The target is a DUF2577 family protein from Cellulosilyticum, or possibly one domain of it: MINNPYNGILSIIKQQNNTSSPAVVIGKVISNNPLSVSIGELFLDREDLMVNENIKGFNQGDTLAMVPTSNKQKYIILCKVVNL

The starting binder is an antibody Fv, numbered sequentially along each chain: VH: QVQLQQSDAELVKPGASVKISCKASGYNFTDFAMHWVKQKPEQGLEWIGYILPENGDTKYNEKFKGKATLTADKSSSTAYMQLNSLTSEDSAVYFCKMIDLGYWGQGTTLTVSS VL: DIVMTQSQKFMSTSLGNRVSVTCKASQNVYRRLAWFQQKPGQSPKTLIYSAHKRASGVPDRFTGSGSGTDFTLTINNVQSEDLAEYFCQQYDKAPHTFGGGTKLEIK

Here is the predicted structure of the unmutated complex.
Amino acid sequence: MINNPYNGILSIIKQQNNTSSPAVVIGKVISNNPLSVSIGELFLDREDLMVNENIKGFNQGDTLAMVPTSNKQKYIILCKVVNL
Amino acid sequence: QVQLQQSDAELVKPGASVKISCKASGYNFTDFAMHWVKQKPEQGLEWIGYILPENGDTKYNEKFKGKATLTADKSSSTAYMQLNSLTSEDSAVYFCKMIDLGYWGQGTTLTVSS
Amino acid sequence: DIVMTQSQKFMSTSLGNRVSVTCKASQNVYRRLAWFQQKPGQSPKTLIYSAHKRASGVPDRFTGSGSGTDFTLTINNVQSEDLAEYFCQQYDKAPHTFGGGTKLEIK
């Protein structure tokens, strides 16, 4: 068995990174003009949203990968996602 | 058009359990959270929690953990709320709603009586 | 939990008047506040969301104002069908708490 203190340190760092990682949330487009999104417990409208400028548009029912800003006043839409 | 049709009023005895249903139509059931709300005349409205029908994830108001259990059946587009260990304090009207700000079901009156 | 306080439980007014229903949050909820109308024996109906935005089909005599902790629903030109109870709700942080309600009577 490998008794390596370096592996113990790595495990602690990984655990801290996992618990402190930004929470990616999944959003659903409720309407596309004006844009509104649901993330389950919050209904977000244009005042609550920032978007990746490369996204050309949204359709109702689109699934979004999102992250909140540190104060959770804005949610940044990173990209559209689909289940495979 | 969006409709949320809830099950009929229930009259039950203390200690029993009840399961209230909420059938959704007019939208894609799995796209939105289904929220549940309790209303008593003197205590107003209380948020119970939600379920995400796509994957079954739930979030509860701590006050209702152990009291309420939320489930969903994607094939029938129906959400359920089970209330356990009923007491007279559980007598209320219960609503489902599509998301916190969206459409409301018609309500299900629960009466817990000795 | 964020406490939502509607300090007036009852309000009376006359047809055509302006009435203001207030709601205070125990902490900053920014603009994540909704107003609902509930008539006796009916489900609630959404009037206002995002503190200021009128839901579809809601007459423009209903307006919402405020942000942060202090919010107001204003009903201009009160009509007989506005006899109802009005609730605020914050949806910034779970649990999504409601105010205690304000019953509007029309003399």
């Amino acid at each position: 068995m490998i008794n390596n203190p370096y592996n113990g340190i790595l495990s602690i760092i990984k655990q801290q990174n996992n618990t402190s990682s930004p929470a990616v949330v999944i959003g659903k487009v409720i309407s596309n003009n004006p844009l509104s999104v649901s993330i389950g417990e919050l209904f977000l409208d244009r005042e609550d949203l920032m978007v990746n400028e490369n996204i050309k548009g949204f359709n109702q029912g689109d699934t979004l990968a999102m992250v909140p800003t540190s104060n959770k006043q804005k949610y940044i839409i990173l990209c559209k996602v689909v289940n495979l | 058009q969006v409709q949320l049709q809830q099950s009929d009023a229930e009259l039950v005895k203390p200690g029993a359990s009840v399961k209230i249903s909420c059938k959704a139509s007019g939208y894609n059931f799995t796209d939105f959270a289904m929220h549940w709300v309790k209303q008593k005349p003197e205590q107003g409205l209380e948020w119970i929690g939600y379920i995400l029908p796509e994957n079954g994830d739930t979030k509860y108001n701590e006050k209702f953990k152990g009291k309420a259990t939320l489930t969903a059946d994607k094939s029938s587009s129906t959400a359920y709320m089970q209330l356990n260990s009923l007491t007279s304090e559980d007598s209320a009207v219960y609503f489902c709603k599509m998301i916190d700000l969206g459409y409301w079901g018609q309500g299900t009156t629960l009466t817990v009586s000795s | 939990d964020i406490v939502m306080t509607q300090s007036q439980k009852f309000m009376s007014t006359s047809l055509g008047n302006r009435v203001s229903v207030t709601c205070k949050a125990s902490q900053n909820v920014y603009r994540r506040l909704a107003w609902f109308q509930q008539k006796p024996g009916q489900s609630p109906k959404t009037l206002i969301y995002s503190a200021h935005k009128r839901a579809s089909g809601v007459p423009d005599r209903f307006t919402g104002s405020g942000s942060g902790t202090d919010f107001t629903l204003t009903i201009n030109n009160v009509q007989s069908e506005d006899l109802a109870e009005y609730f605020c709700q914050q949806y910034d942080k779970a649990p999504h708490t409601f105010g205690g309600g304000t019953k509007l009577e029309i003399k």

The site centres on a target loop running from G40 to D45, with hydrophobic L42 and F43 in the middle. The heavy chain meets this loop and the strand carrying K28 and I30. The light chain reaches L42, acidic D45 and E47, and a second loop at K72 and Q73. All structures here are predictions, and the binding outcomes are computed from them rather than measured.

With heavy-chain E54T and light-chain Y49I in place, predicted binding is about the same as for the starting design, which we keep. E54 forms a salt bridge with target K28, whereas T54 hydrogen-bonds to target Q60. I49 loses the tyrosine's faint contact with target F43 and D45. The Fv also sits differently, so this is more than a local exchange of contacts.

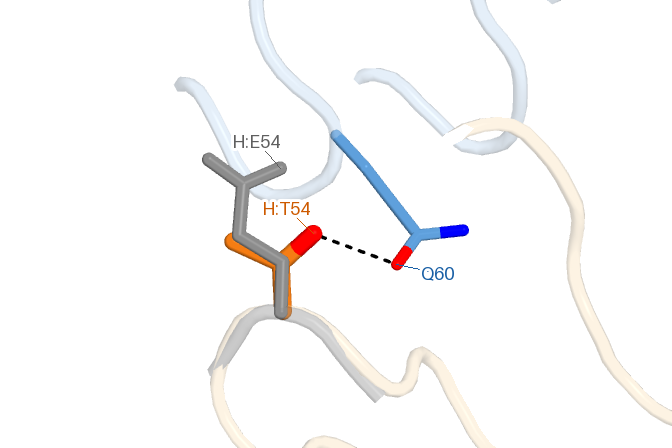
Heavy-chain E54T near target Q60, with the old binder overlaid on the new pose; in the close-ups, old side chains are gray, new ones orange and target residues blue. Only one of the repeated predictions is pictured each time, with dashes for its possible hydrogen bonds; some don't hold up in repeat predictions, and the text doesn't count them.

Light-chain D92N is predicted to enhance affinity and becomes the best design so far. The aspartate has no lasting contact, but the asparagine hydrogen-bonds to target Q73, and light-chain R32 gains a bond to Q73 too. An amide can donate as well as accept hydrogen bonds, and removing a negative charge may also suit this acidic side of the target.

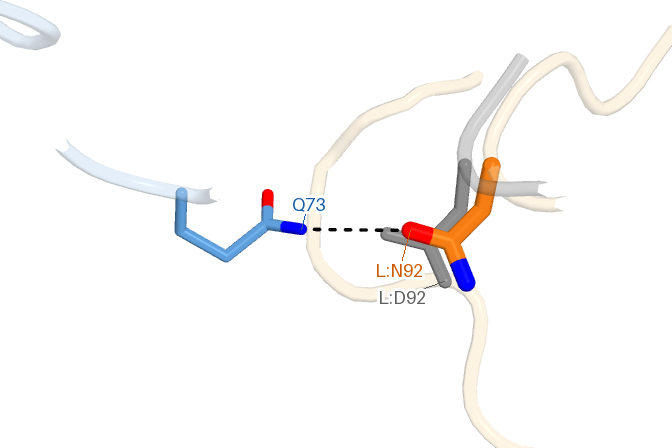
Light-chain D92N near target Q73, with the old binder overlaid on the new pose.

Combining heavy-chain T30Q and F32I with light-chain R31F likely weakens engagement sharply, and we drop the variant. No reliable complex emerges, so we know only what is given up. Heavy-chain F32 lies against target I30 and S38, T30 grazes K28, and light-chain R31 pairs with E47. Losing either the ring or the charge could matter.

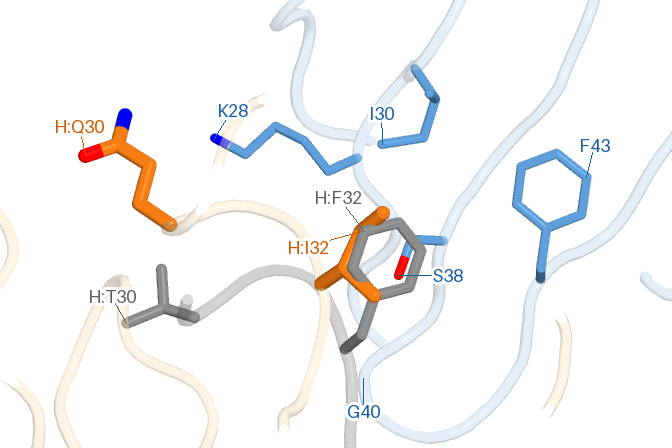
Heavy-chain F32I and T30Q, with target K28, I30 and S38.

Binding by the heavy-chain Y50K, light-chain K53N variant is predicted to trail the best design so far by a wide margin. Its placement is also uncertain. Y50 rests against target E41, and K53 forms salt bridges with D45 and E47 that asparagine cannot make. A lysine near E41 sounds attractive, but any benefit fails to rescue this pair.

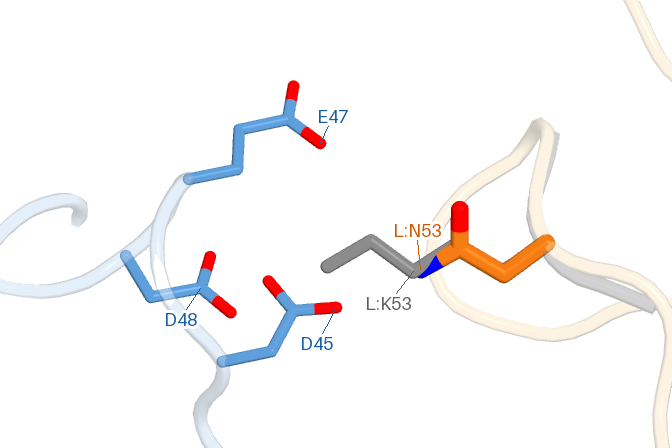
Light-chain K53N overlaid on the earlier pose, with target D45, E47 and D48.

With heavy-chain D31F and L101M in place, predicted binding is stronger, and both mutations carry forward. F31 gives up the salt bridge to target K28 but lies against K28 and I30, keeping its backbone hydrogen bond to S38. M101 reaches target F43, which the leucine does not steadily touch in the preceding design. Better nonpolar contact plausibly explains the gain, though we cannot divide the credit.

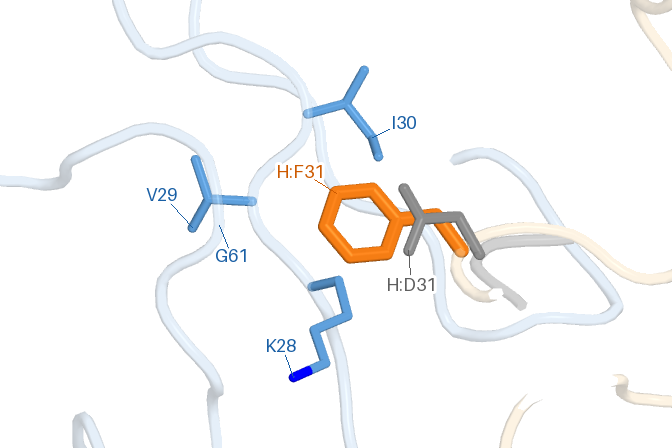
Heavy-chain D31F beside target K28, V29, I30 and G61.

Light-chain R32H is predicted to reduce affinity, so the arginine stays. R32 lies along target L42, forms a salt bridge with D48, and hydrogen-bonds to both backbone and side chain of Q73. Histidine, in a different pose, finds F43 and a hydrogen bond to D48. Shorter and mostly uncharged, it apparently cannot tie the same parts of the target together.

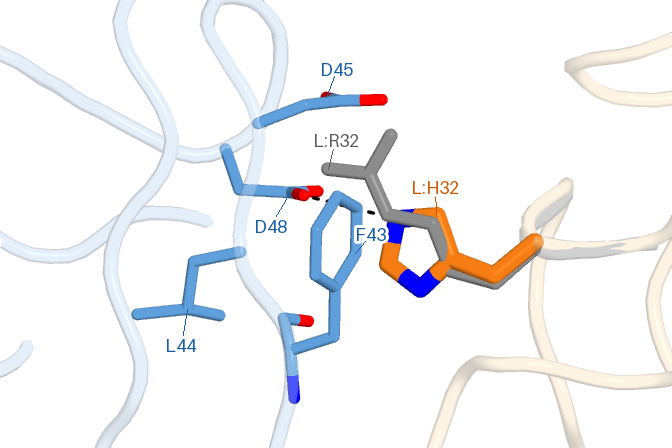
Light-chain R32H with target F43, L44, D45 and D48, the old binder overlaid on the new pose.

The heavy-chain Y50H, light-chain Y49H variant likely engages far more weakly and is set aside. H50 still touches target E41 but loses the tyrosine's hydrogen bond, while H49 no longer holds F43. Heavy-chain I99 also loses L42, although light-chain R32 gains a bond to the K72 backbone. The smaller rings may simply lack the reach.

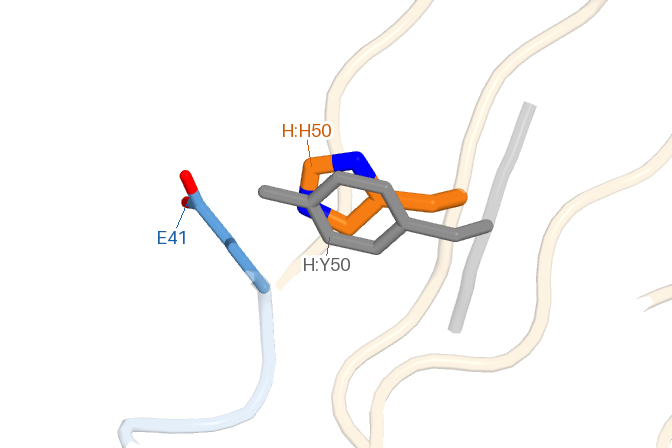
Heavy-chain Y50H beside target E41.

Predicted binding by the light-chain R32L variant falls far short of the best design so far. Leucine preserves the contact with target L42 but none of the bonds to D48 or Q73. Light-chain Y30 and N92 also lose Q73, and K53 loses contact with D45; a salt bridge from heavy-chain E54 to K28 does not compensate. The arginine's charged tip seems to organize its neighbours.

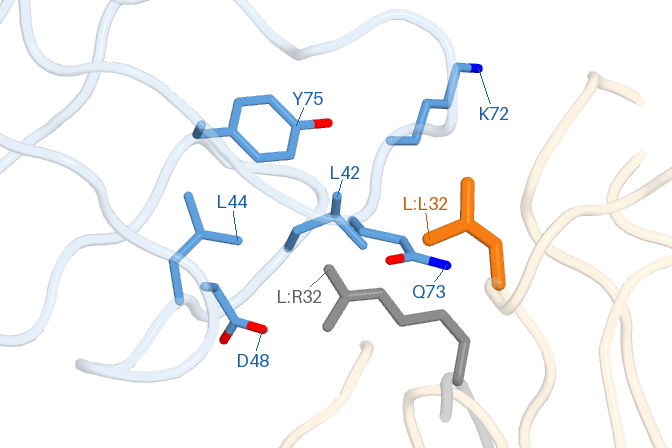
Light-chain R32L among target L42, D48, K72 and Q73.

With heavy-chain D100L in place, predicted binding is much weaker, and we retain the aspartate. It only brushes target L42 and F43, and leucine only brushes F43, so the contacts do not explain a loss this large. Nearby hydrophobic target residues are evidently no guarantee that a hydrophobic side chain will help.

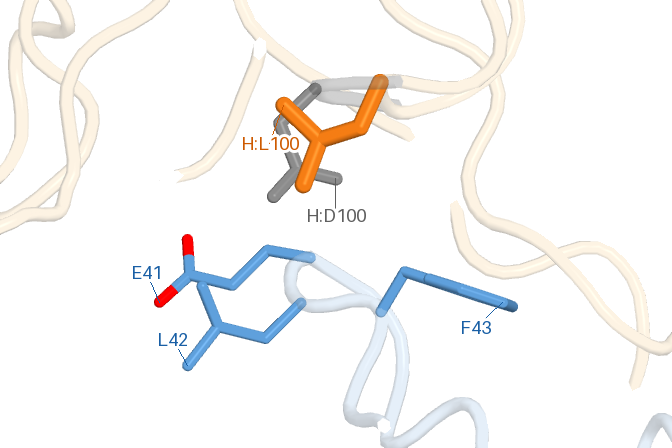
Heavy-chain D100L near target E41, L42 and F43.

Heavy-chain F32Y with light-chain R31A and R32S is predicted to reduce affinity severely and is discarded. The complex cannot be modelled with confidence. Light-chain R31's salt bridges to target E47 and D48 are removed along with R32's network, and the heavy-chain ring facing I30 and S38 gains a hydroxyl. Given the single mutations at light-chain 32, that loss alone could suffice.

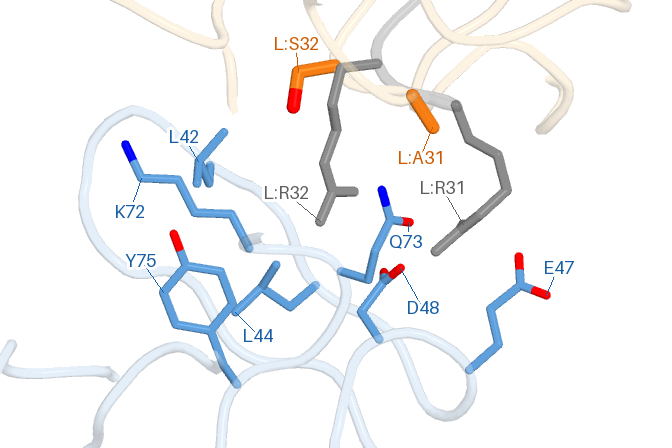
Light-chain R32S and R31A, with target L42, E47, D48 and Q73.

For heavy-chain L52R and D100E with light-chain Y30N, engagement likely drops steeply, so the best design so far stands. The pose shifts: R52 bonds to the target I26 backbone instead of resting on G40, and E100 moves to I30 and S38. N30 hydrogen-bonds to Q73 but loses the tyrosine's contact with N71. Despite other new contacts, heavy-chain F31 and A33 lose their backbone bonds to S38 and G40, which may be the greater cost.

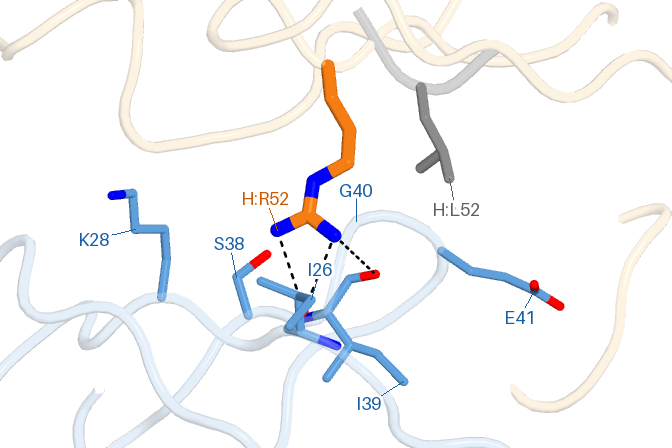
Heavy-chain L52R near target I26, K28, S38 and G40.

Binding by the variant with heavy-chain F31V and light-chain Y30N and Y49L is predicted to lag far behind, and none is kept. In a shifted pose, V31 touches target G61 instead of K28, I30 and S38, N30 retains only Q73, and L49 misses F43. The heavy chain gains salt bridges to K28 and E41 but loses its backbone bond to G40 and its I99 contact with L42. Peripheral charge pairs seem a poor exchange for three aromatic rings and a close fit.

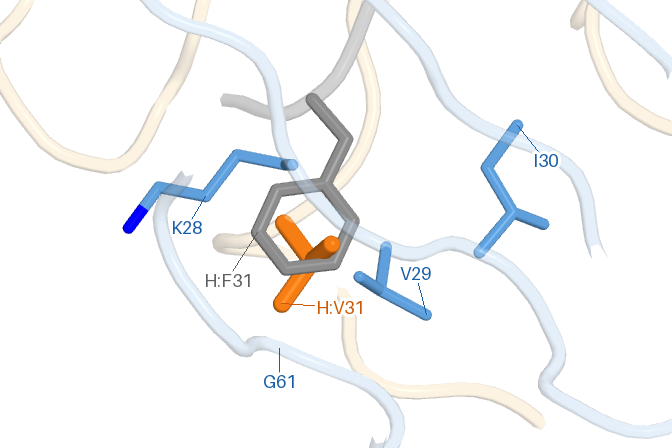
Heavy-chain F31V beside target K28, V29, I30 and G61.

With heavy-chain L52F and light-chain Y30K in place, predicted binding is far weaker, with no dependable docking, and we keep neither. Phenylalanine may crowd the spot where leucine meets target G40, while lysine removes the ring lying against N71 and Q73. Either could be responsible.

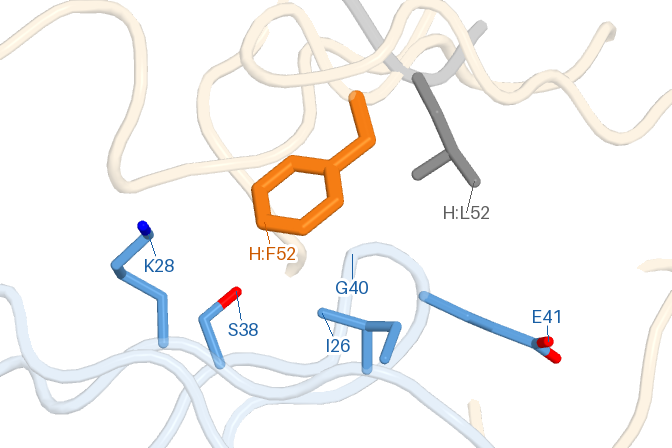
Heavy-chain L52F near target K28, S38, G40 and E41.

Heavy-chain I99P and D100E with light-chain K93E are predicted to enhance affinity, giving a new best design so far. P99 keeps only target E41 of the isoleucine's contacts with E41, L42 and F43. However, E100 now lies against L42 and hydrogen-bonds to the F43 backbone. Light-chain 93 has no sustained contact before or after. Glutamate's extra reach may help, perhaps with proline shaping the loop, but D100E also appears in an earlier losing combination and cannot take sole credit.

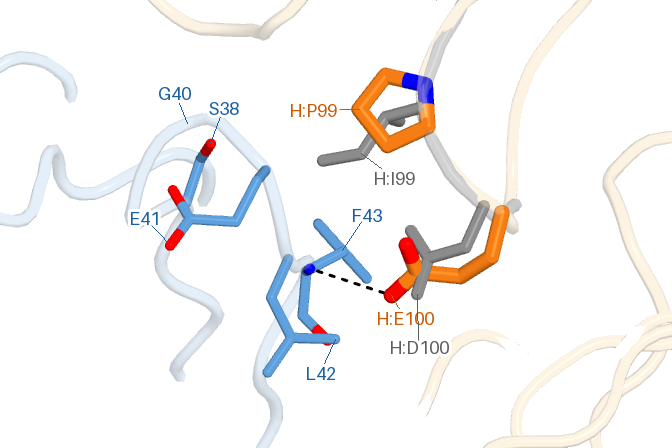
Heavy-chain I99P and D100E along target G40, E41, L42 and F43.

The light-chain H52K variant's engagement likely remains steady, and we keep the histidine. It skims target E47, while the lysine finds no stable partner and neighbouring K53 loses its salt bridge to D48. Positive charge near this acidic patch seems to add little unless it is placed to pair.

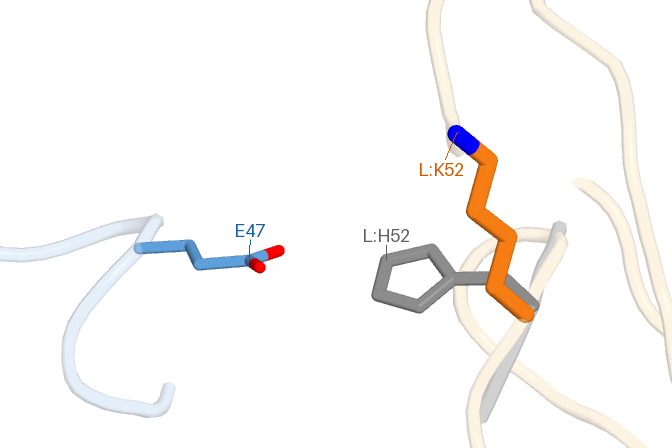
Light-chain H52K near target E47.

Predicted binding by the variant with heavy-chain P99N and light-chain R31N and Y91W falls well below the best design so far, and its position on the target is unresolved. P99 contacts target E41, R31 now only grazes E47 and Q73, and Y91 lies against L42. Tryptophan may crowd L42, or asparagine may loosen the heavy-chain loop, but we cannot separate these effects.

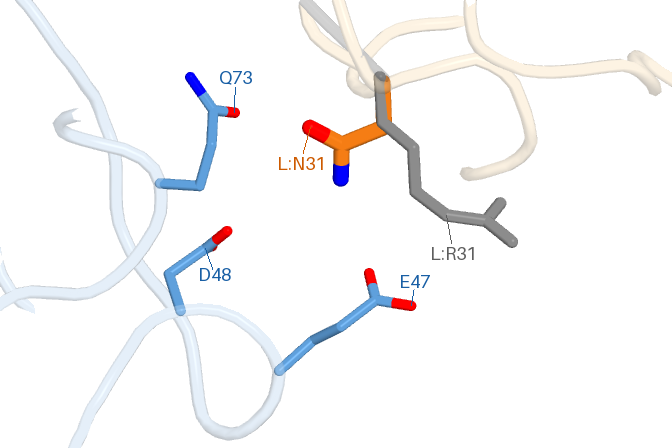
Light-chain R31N overlaid on the earlier pose, with target E47, D48 and Q73.

The best design overall carries heavy-chain D31F, I99P, D100E and L101M and light-chain D92N and K93E. It has a confidently modelled interface and is predicted to bind far better than the start: VH: QVQLQQSDAELVKPGASVKISCKASGYNFTFFAMHWVKQKPEQGLEWIGYILPENGDTKYNEKFKGKATLTADKSSSTAYMQLNSLTSEDSAVYFCKMPEMGYWGQGTTLTVSS VL: DIVMTQSQKFMSTSLGNRVSVTCKASQNVYRRLAWFQQKPGQSPKTLIYSAHKRASGVPDRFTGSGSGTDFTLTINNVQSEDLAEYFCQQYNEAPHTFGGGTKLEIK

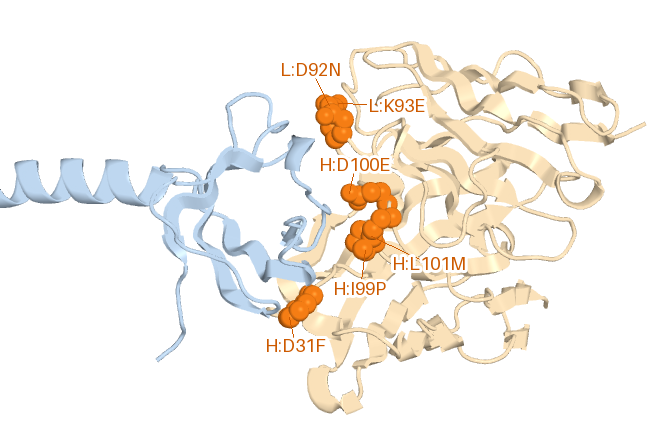
The final complex, with the target pale blue, the binder pale orange and the side chains that differ from the start as orange spheres.

The predictions favor a close, largely nonpolar fit from target I30 across G40 to F43. On the heavy chain, that means aromatics at 31 and 32 over I30, backbone hydrogen bonds from 31 and 33 to S38 and G40, tyrosine 50 against E41, and leucine 52 against G40. Proline, glutamate and methionine at 99 to 101 follow E41 to F43, with light-chain Y91 and Y49 covering L42 and F43.

On the polar side they favor well-placed light-chain cations and hydrogen-bonding groups. R32, joining target L42, D48 and Q73, has the clearest support. K53 meets D45, E47 and D48, an amide at 92 bonds to Q73, and tyrosine 30 covers N71 and Q73.

The predictions argue most directly against replacing light-chain R32 or putting leucine at heavy-chain 100. With less certainty, because those mutations come in groups, they also discourage shrinking the interface aromatics, enlarging heavy-chain 52, removing light-chain R31 or K53, and accepting new peripheral contacts at the expense of the backbone bonds to target S38 and G40.